# Designing a minibinder for a restriction-modification specificity protein

Target sequence: MKLQEIAEVIKGIHLIEGGKKEKVKEYKELTMLSLEPISFLDERKFISVDVTHQVSQKQLTKAGDIIVSLYSPMIACYVEKGQEGYVVPHYMSIIRVKSYIKMDSRFIVHFINSSRGRRALAKMSENCSYSKPTSLPLVMLNEVELLAGTNNIMERL

Starting binder sequence: SLSLDIAEYEKEIAKLQKRLAKLKKRTVELEEKGGYEEFSKNWDKLERTYKRLVSVENKLAEALAQQ

Predicted starting complex, target first:
Amino acid sequence: MKLQEIAEVIKGIHLIEGGKKEKVKEYKELTMLSLEPISFLDERKFISVDVTHQVSQKQLTKAGDIIVSLYSPMIACYVEKGQEGYVVPHYMSIIRVKSYIKMDSRFIVHFINSSRGRRALAKMSENCSYSKPTSLPLVMLNEVELLAGTNNIMERL
Amino acid sequence: SLSLDIAEYEKEIAKLQKRLAKLKKRTVELEEKGGYEEFSKNWDKLERTYKRLVSVENKLAEALAQQ
């Protein structure tokens, strides 16, 4: 099964802080420290950022999202119910299961964090530059071997 | 006493870390043979254990700040 067939990969964004005299909106933004637990987000490590413009809803976390660091090793965390509306920085990506796919994204979180998933992503990264964080290995991941296999998707549908 | 509270929090943290490791190992086993329902139940346990760990860590930090 290919990741692109079941999920959208959305690259995080740079926030530009507003000045003190400008009309501002406040967001909480993930940091690399917030991913350290692996699988779970540590909200204690989010930062507050005041900006001059509203961030697109597509770029904010939604329940069931997977957040992946684009630095090596790639670490995946699950976005729980109640963790919506946070900004994902440019060195992370959101993996969002498509609305018509019945898939528990927690299987994908586990796969990415597993030895098999890390090897598959490393193989995809061999042809990529490491000078900048990139979501290309996630987008290029053509053969996602979920431990539950295709039977989990067939049974859920 | 505060020193006893800190020691108790540290012990609880160690126990919770060991439980997290066991649940993570079980997650791997269930993916290969356990089916979706058992994977999901084990993940719920993992999530609750992580949240308890965070709670005790916060209590330890508060206790250390009072020293």
């Amino acid at each position: 099964m290919k990741l692109q067939e079941i999920a959208e990969v959305i690259k995080g964004i740079h926030l530009i802080e507003g000045g003190k005299k400008e009309k501002v909106k406040e967001y909480k933004e993930l940091t690399m420290l917030s991913l350290e637990p692996i699988s779970f987000l540590d909200e204690r490590k989010f930062i507050s950022v005041d900006v001059t413009h509203q961030v697109s809803q597509k770029q904010l976390t939604k329940a069931g999202d997977i957040i992946v660091s684009l630095y090596s090793p790639m670490i995946a965390c699950y976005v729980e119910k109640g963790q919506e509306g946070y900004v994902v920085p440019h060195y992370m990506s959101i993996i969002r299961v498509k609305s018509y796919i019945k898939m528990d994204s927690r299987f994908i979180v586990h796969f990415i964090n597993s030895s098999r998933g890390r090897r598959a992503l490393a193989k995809m990264s061999e042809n990529c530059s490491y000078s900048k964080p990139t979501s290309l290995p996630l987008v290029m991941l053509n053969e996602v071997e979920l431990l539950a296999g295709t039977n989990n998707i067939m049974e859920r549908l | 006493s505060l020193s006893l509270d800190i020691a108790e929090y540290e012990k609880e943290i160690a126990k919770l870390q060991k439980r997290l490791a066991k649940l993570k190992k079980r997650t791997v086993e269930l993916e290969e043979k356990g089916g979706y329902e058992e994977f999901s139940k084990n993940w719920d346990k993992l999530e609750r254990t992580y949240k308890r760990l965070v709670s005790v860590e916060n209590k330890l930090a508060e206790a250390l700040a009072q020293q």

The target is a type I restriction-modification DNA specificity domain-containing protein from Campylobacterota. The site spans a loop around P37 and F40, nearby R44 and E80, and a helix bearing R106, F107, V109 and H110. Our 67-residue binder lays its second helix across this surface, while its first helix reaches target H110.

All structures here are computed, and every gain or loss reflects how a prediction model rates the interface, with nothing measured. Each design is made from the best one so far, the template.

## Along the target loop

What happens with Y50S+K51A, in the binder's second helix? The pair is predicted to impair binding severely. In the template, Y50 lies against target P37 and F40, and K51 forms a salt bridge with target E80. With both shortened, the binder cannot be placed reliably. Either loss could be responsible, and we keep the starting template.

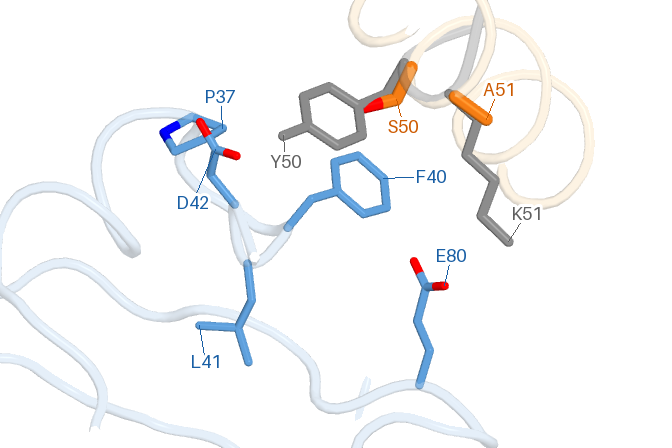
Y50S+K51A is overlaid on the template's pose, with old side chains gray, new ones orange, and target residues, including P37, F40 and E80, blue. These views use one predicted model apiece and draw its polar contacts as dashes; a bond that most other predictions lack is treated as absent in the text.

How about E47D, one turn earlier? It is predicted to improve binding and becomes the template. Binder E47 touches target F40 and E80, bringing two negative charges together. Aspartate keeps the F40 contact and, though still near E80, stops pressing against it, which may ease the repulsion.

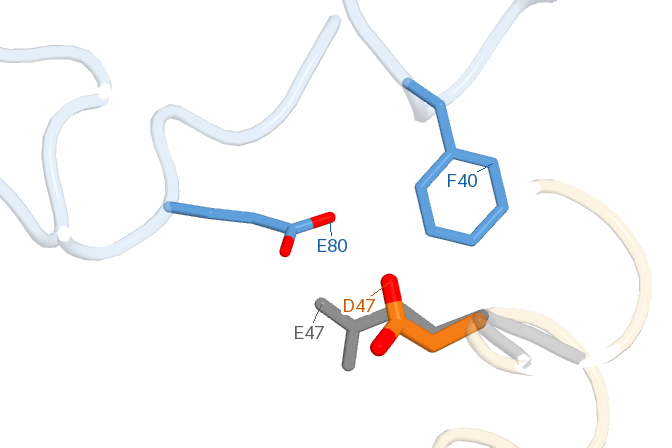
E47D is shown with target F40 and E80.

What does Y50E do here? It gives a predicted loss and is dropped. Glutamate still meets target P37 and F40, but the binder shifts: its K24 loses a hydrogen bond to the P37 backbone, and its W43 leaves F40. New contacts elsewhere apparently do not compensate.

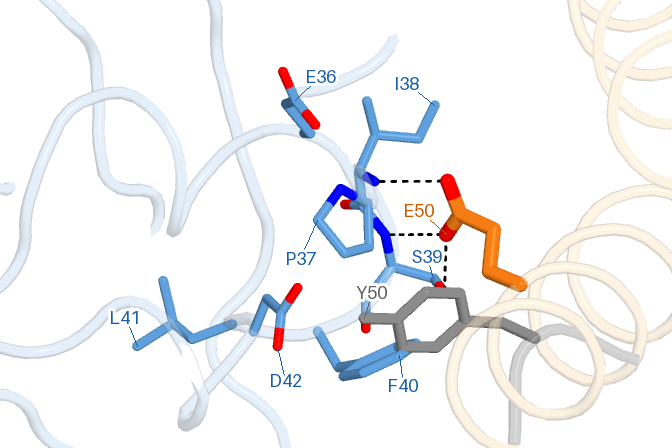
Y50E appears beside the target loop from E36 to D42.

## The first helix and target H110

What follows from V28E, on the binder's first helix? We get a predicted gain and carry it forward. Valine only grazes target H110, whereas the longer glutamate rests against it, and binder F39 picks up target I153. The extra reach plausibly helps.

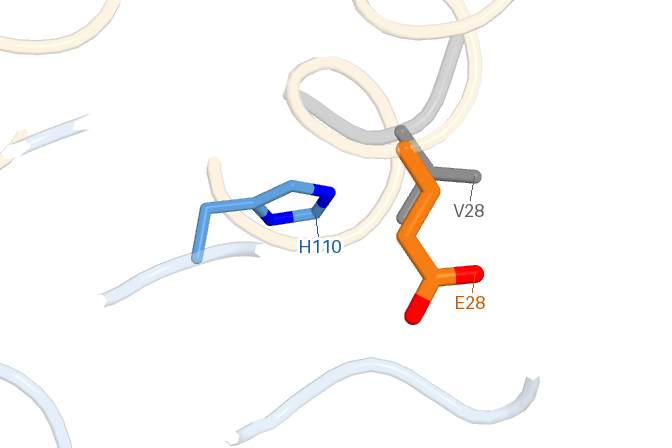
V28E is shown next to target H110.

And next door, T27S? This too is predicted to improve binding, and it joins the template. Serine lacks threonine's methyl group and largely withdraws from target H110, while binder E28 gains a hydrogen bond to target S115. Trimming one side chain may let its neighbour settle.

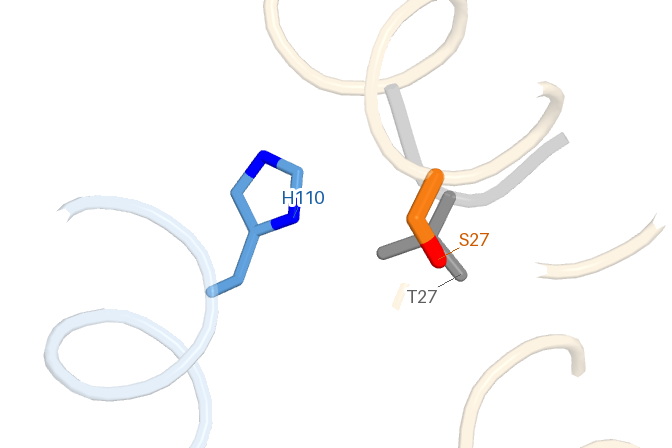
T27S is shown next to target H110.

## The length of the second helix

How does Y50E fare on this updated template? The predicted loss is large, so tyrosine stays. Here Y50 contacts target P37 and F40 and hydrogen-bonds to the L41 backbone, while glutamate meets target I38 and F40. The binder shifts, separating its E28 from target S114 and S115 and its E31 from H110, so the cost may arise partly on the other helix.

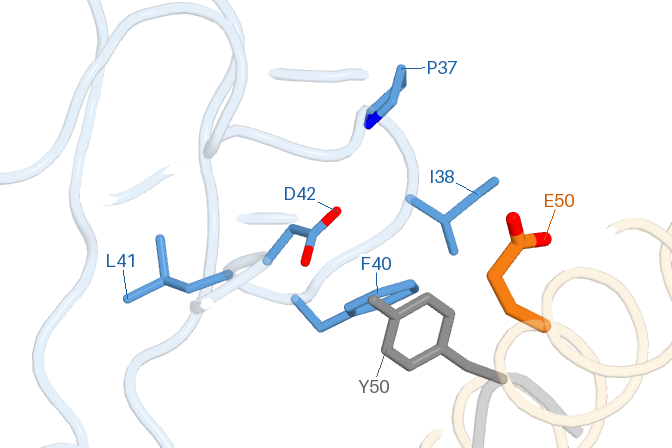
Y50E is drawn with target P37, I38, F40, L41 and D42.

What about E57D, farther along? It is predicted to impair binding sharply and is discarded. Both acids form a salt bridge with target R44. Binder F39 does lose target I153, but the contacts do not really explain so large an effect.

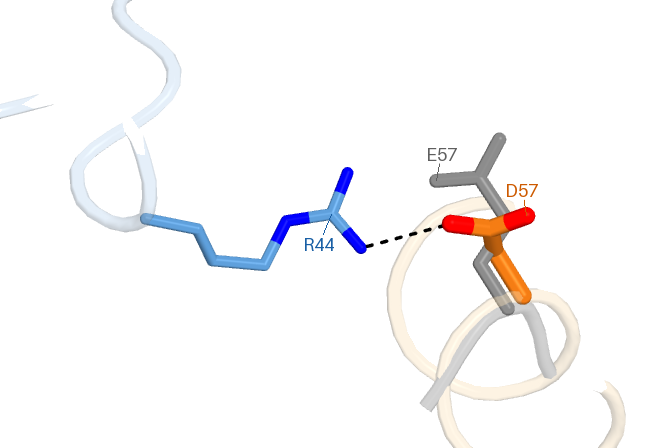
E57D is shown with target R44.

What does D47H change? Predicted binding stays about level, and the template keeps aspartate. Histidine retains the contact with target F40 and replaces the like-charge pairing with target E80 by a hydrogen bond. That looks favorable, and the contacts leave the lack of benefit unexplained.

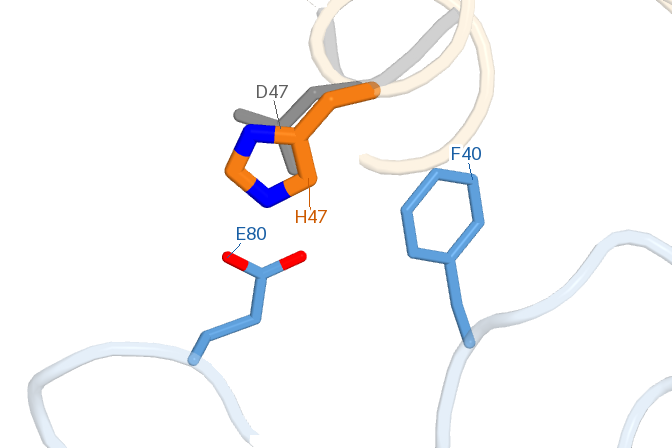
D47H appears with target F40 and E80.

Suppose we reverse a charge with E37K? Binding is predicted to be essentially unchanged, and the template stands. Neither side chain makes a lasting contact with the target, which probably explains the indifference.

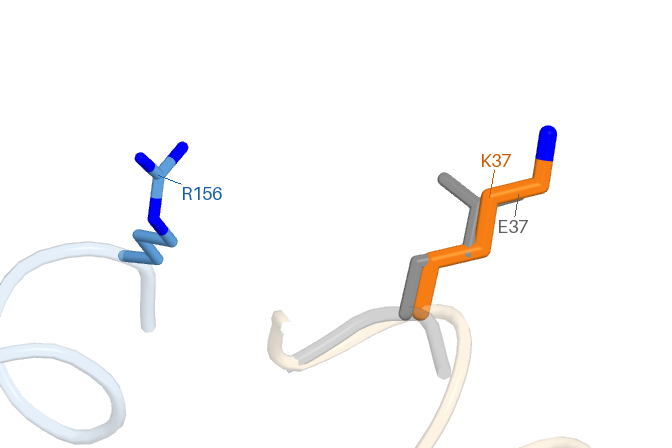
E37K is drawn with target R156.

What comes of W43D, in the middle of the interface? The result is a large predicted loss, so we retain tryptophan. Its rings touch target F40, Y78, R106 and V109, whereas the aspartate design finds no dependable placement. A small, charged side chain presumably cannot cover this largely nonpolar patch.

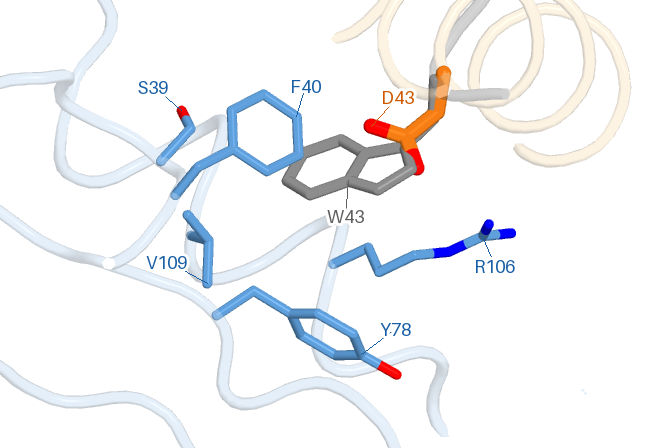
W43D is overlaid on the template's pose among target S39, F40, Y78, R106 and V109.

And the nonpolar substitution E37M? It makes no appreciable predicted difference and is not kept. Methionine, like glutamate and lysine, finds no consistent partner on the target, suggesting that this position contributes little.

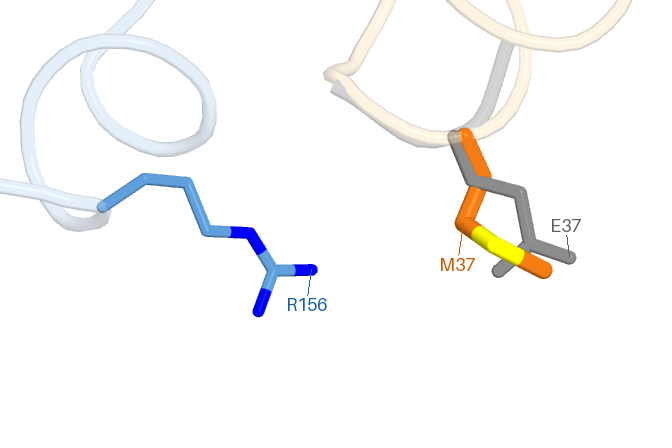
E37M is drawn with target R156.

What happens with F39W+Y50E? The pair is predicted to improve binding, and both mutations enter the template. Binder W39 brings a larger ring system to the target residues that phenylalanine touched: R106, F107, H110 and I153. Binder E50 gives up tyrosine's contacts with target F40 and L41, lies against P37 and I38, and hydrogen-bonds to the backbone of I38 and S39 and to the S39 side chain. Meanwhile, binder W43, L46 and D47 leave target F40, with L46 moving to I38 and D47 to S39.

Y50E alone gives a large predicted loss on the same template, so glutamate's value depends on position 39. Perhaps tryptophan seats the binder so that the carboxylate can reach the loop's hydrogen-bond donors. We cannot tell how F39W would do alone.

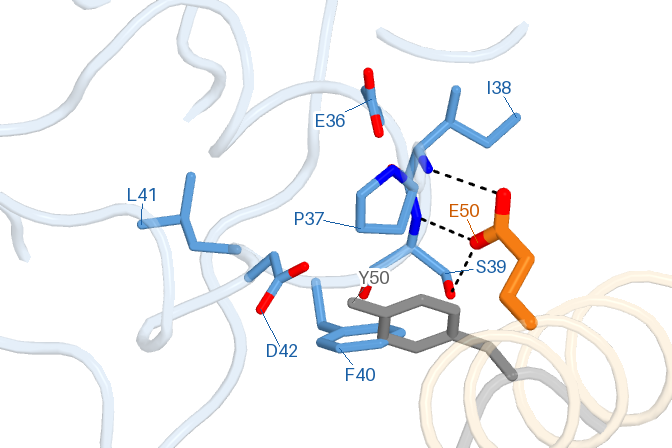
The Y50E mutation of F39W+Y50E is shown along target E36 to D42.

What about a neighbouring tryptophan, S40W? The prediction is about the same, and serine remains. Serine hydrogen-bonds to target R106, while tryptophan touches target D104, R106, I153 and R156 and hydrogen-bonds to the I153 backbone. However, binder Y36 loses D104 and binder W39 loses R106, so the changes may cancel.

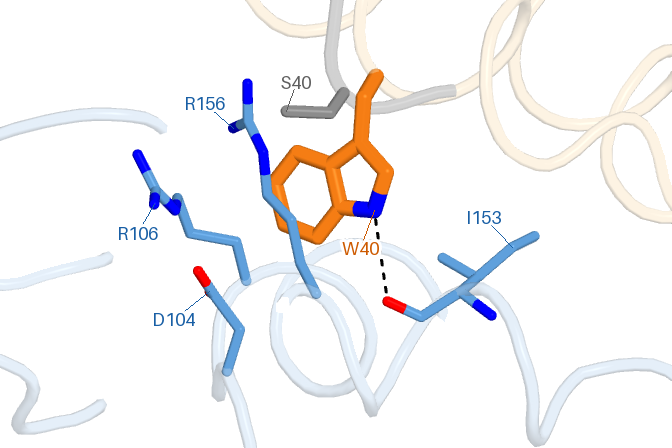
S40W appears among target D104, R106, I153 and R156.

## Facing the target's helices and loop

How does E31I, on the first helix, turn out? It is predicted to impair binding greatly and is set aside. Binder E31 touches target F107, H110 and I153, hydrogen-bonds to H110 and forms a salt bridge with R116. Isoleucine meets target H110 and F111 but can make neither polar interaction. The binder shifts, and its E28, Y36 and S40 lose hydrogen bonds, suggesting that E31 helps hold the whole arrangement.

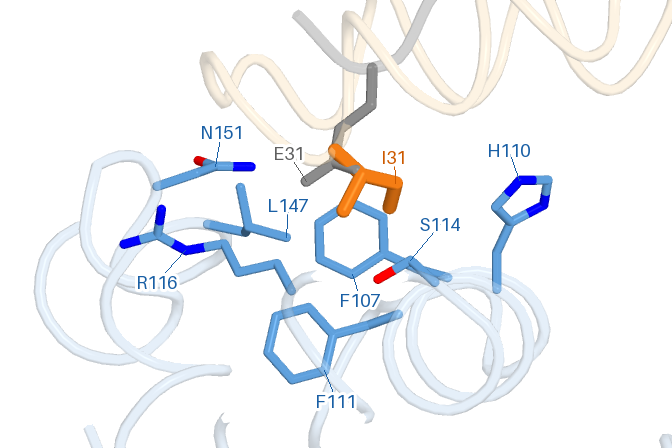
E31I is shown with target residues including F107, H110, F111 and R116.

And E31K, which is long and charged like glutamate? Again the predicted loss is large, and E31 stays. No convincing bound arrangement emerges. Lysine would bring a positive charge toward target R116, and both replacements point to a need for the carboxylate.

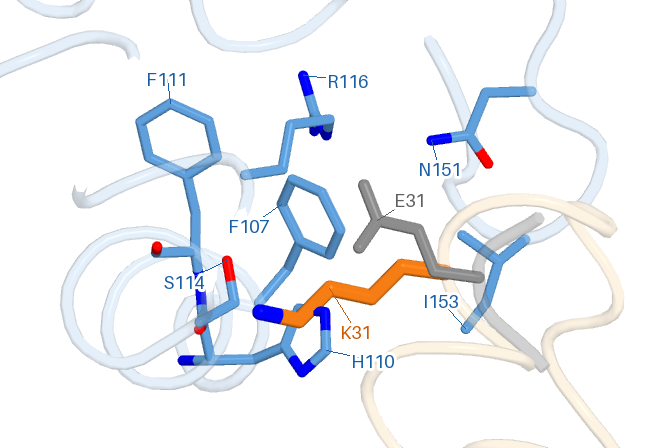
E31K is overlaid on the template's pose near target F107, H110, R116 and I153.

What does E50S do at the loop? It brings a predicted loss, so glutamate is retained. Serine touches target I38 and F40 but lacks glutamate's hydrogen bonds to target I38 and S39, probably because it is too short to reach the same donors.

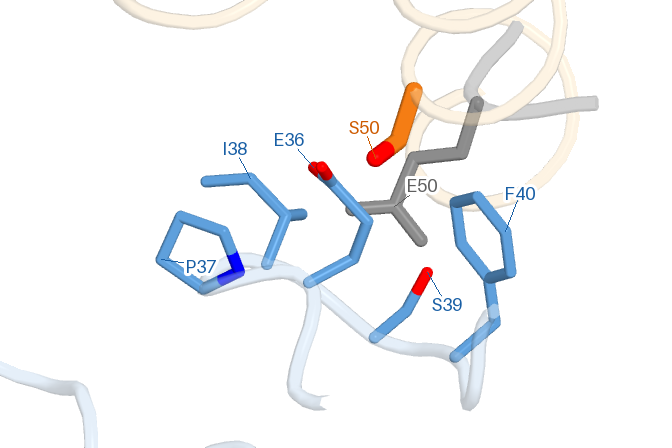
E50S is drawn beside target E36, P37, I38, S39 and F40.

## The whole interface

The best design carries T27S+V28E+F39W+E47D+Y50E and is predicted to bind far better than the start, with a confidently modelled interface.

Final binder sequence: SLSLDIAEYEKEIAKLQKRLAKLKKRSEELEEKGGYEEWSKNWDKLDRTEKRLVSVENKLAEALAQQ

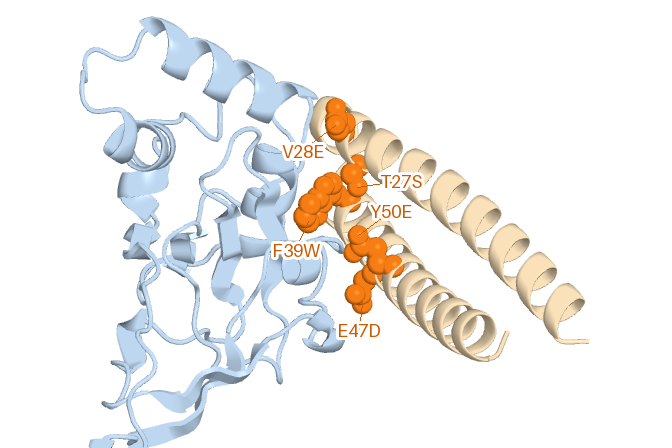
The final complex shows the target in pale blue and the binder in pale orange, with side chains that differ from the start as orange spheres.

So what does this target want? The predictions favor large aromatics at binder positions 39 and 43, against the target helix from R106 to H110. On the first helix, they favor glutamate at 31 for target H110 and R116, glutamate at 28 for H110 and S115, and a small serine at 27. Along the loop, they favor aspartate over glutamate at binder position 47, with histidine about as good. Position 50 does best as tyrosine when the binder has F39, while glutamate, hydrogen-bonded to target I38 and S39, is favored in combination with W39.

The predictions argue against aspartate at binder positions 43 or 57, isoleucine or lysine at 31, serine at 50, and Y50E without F39W. They offer no reward for the changes at position 37 or for extra bulk at position 40.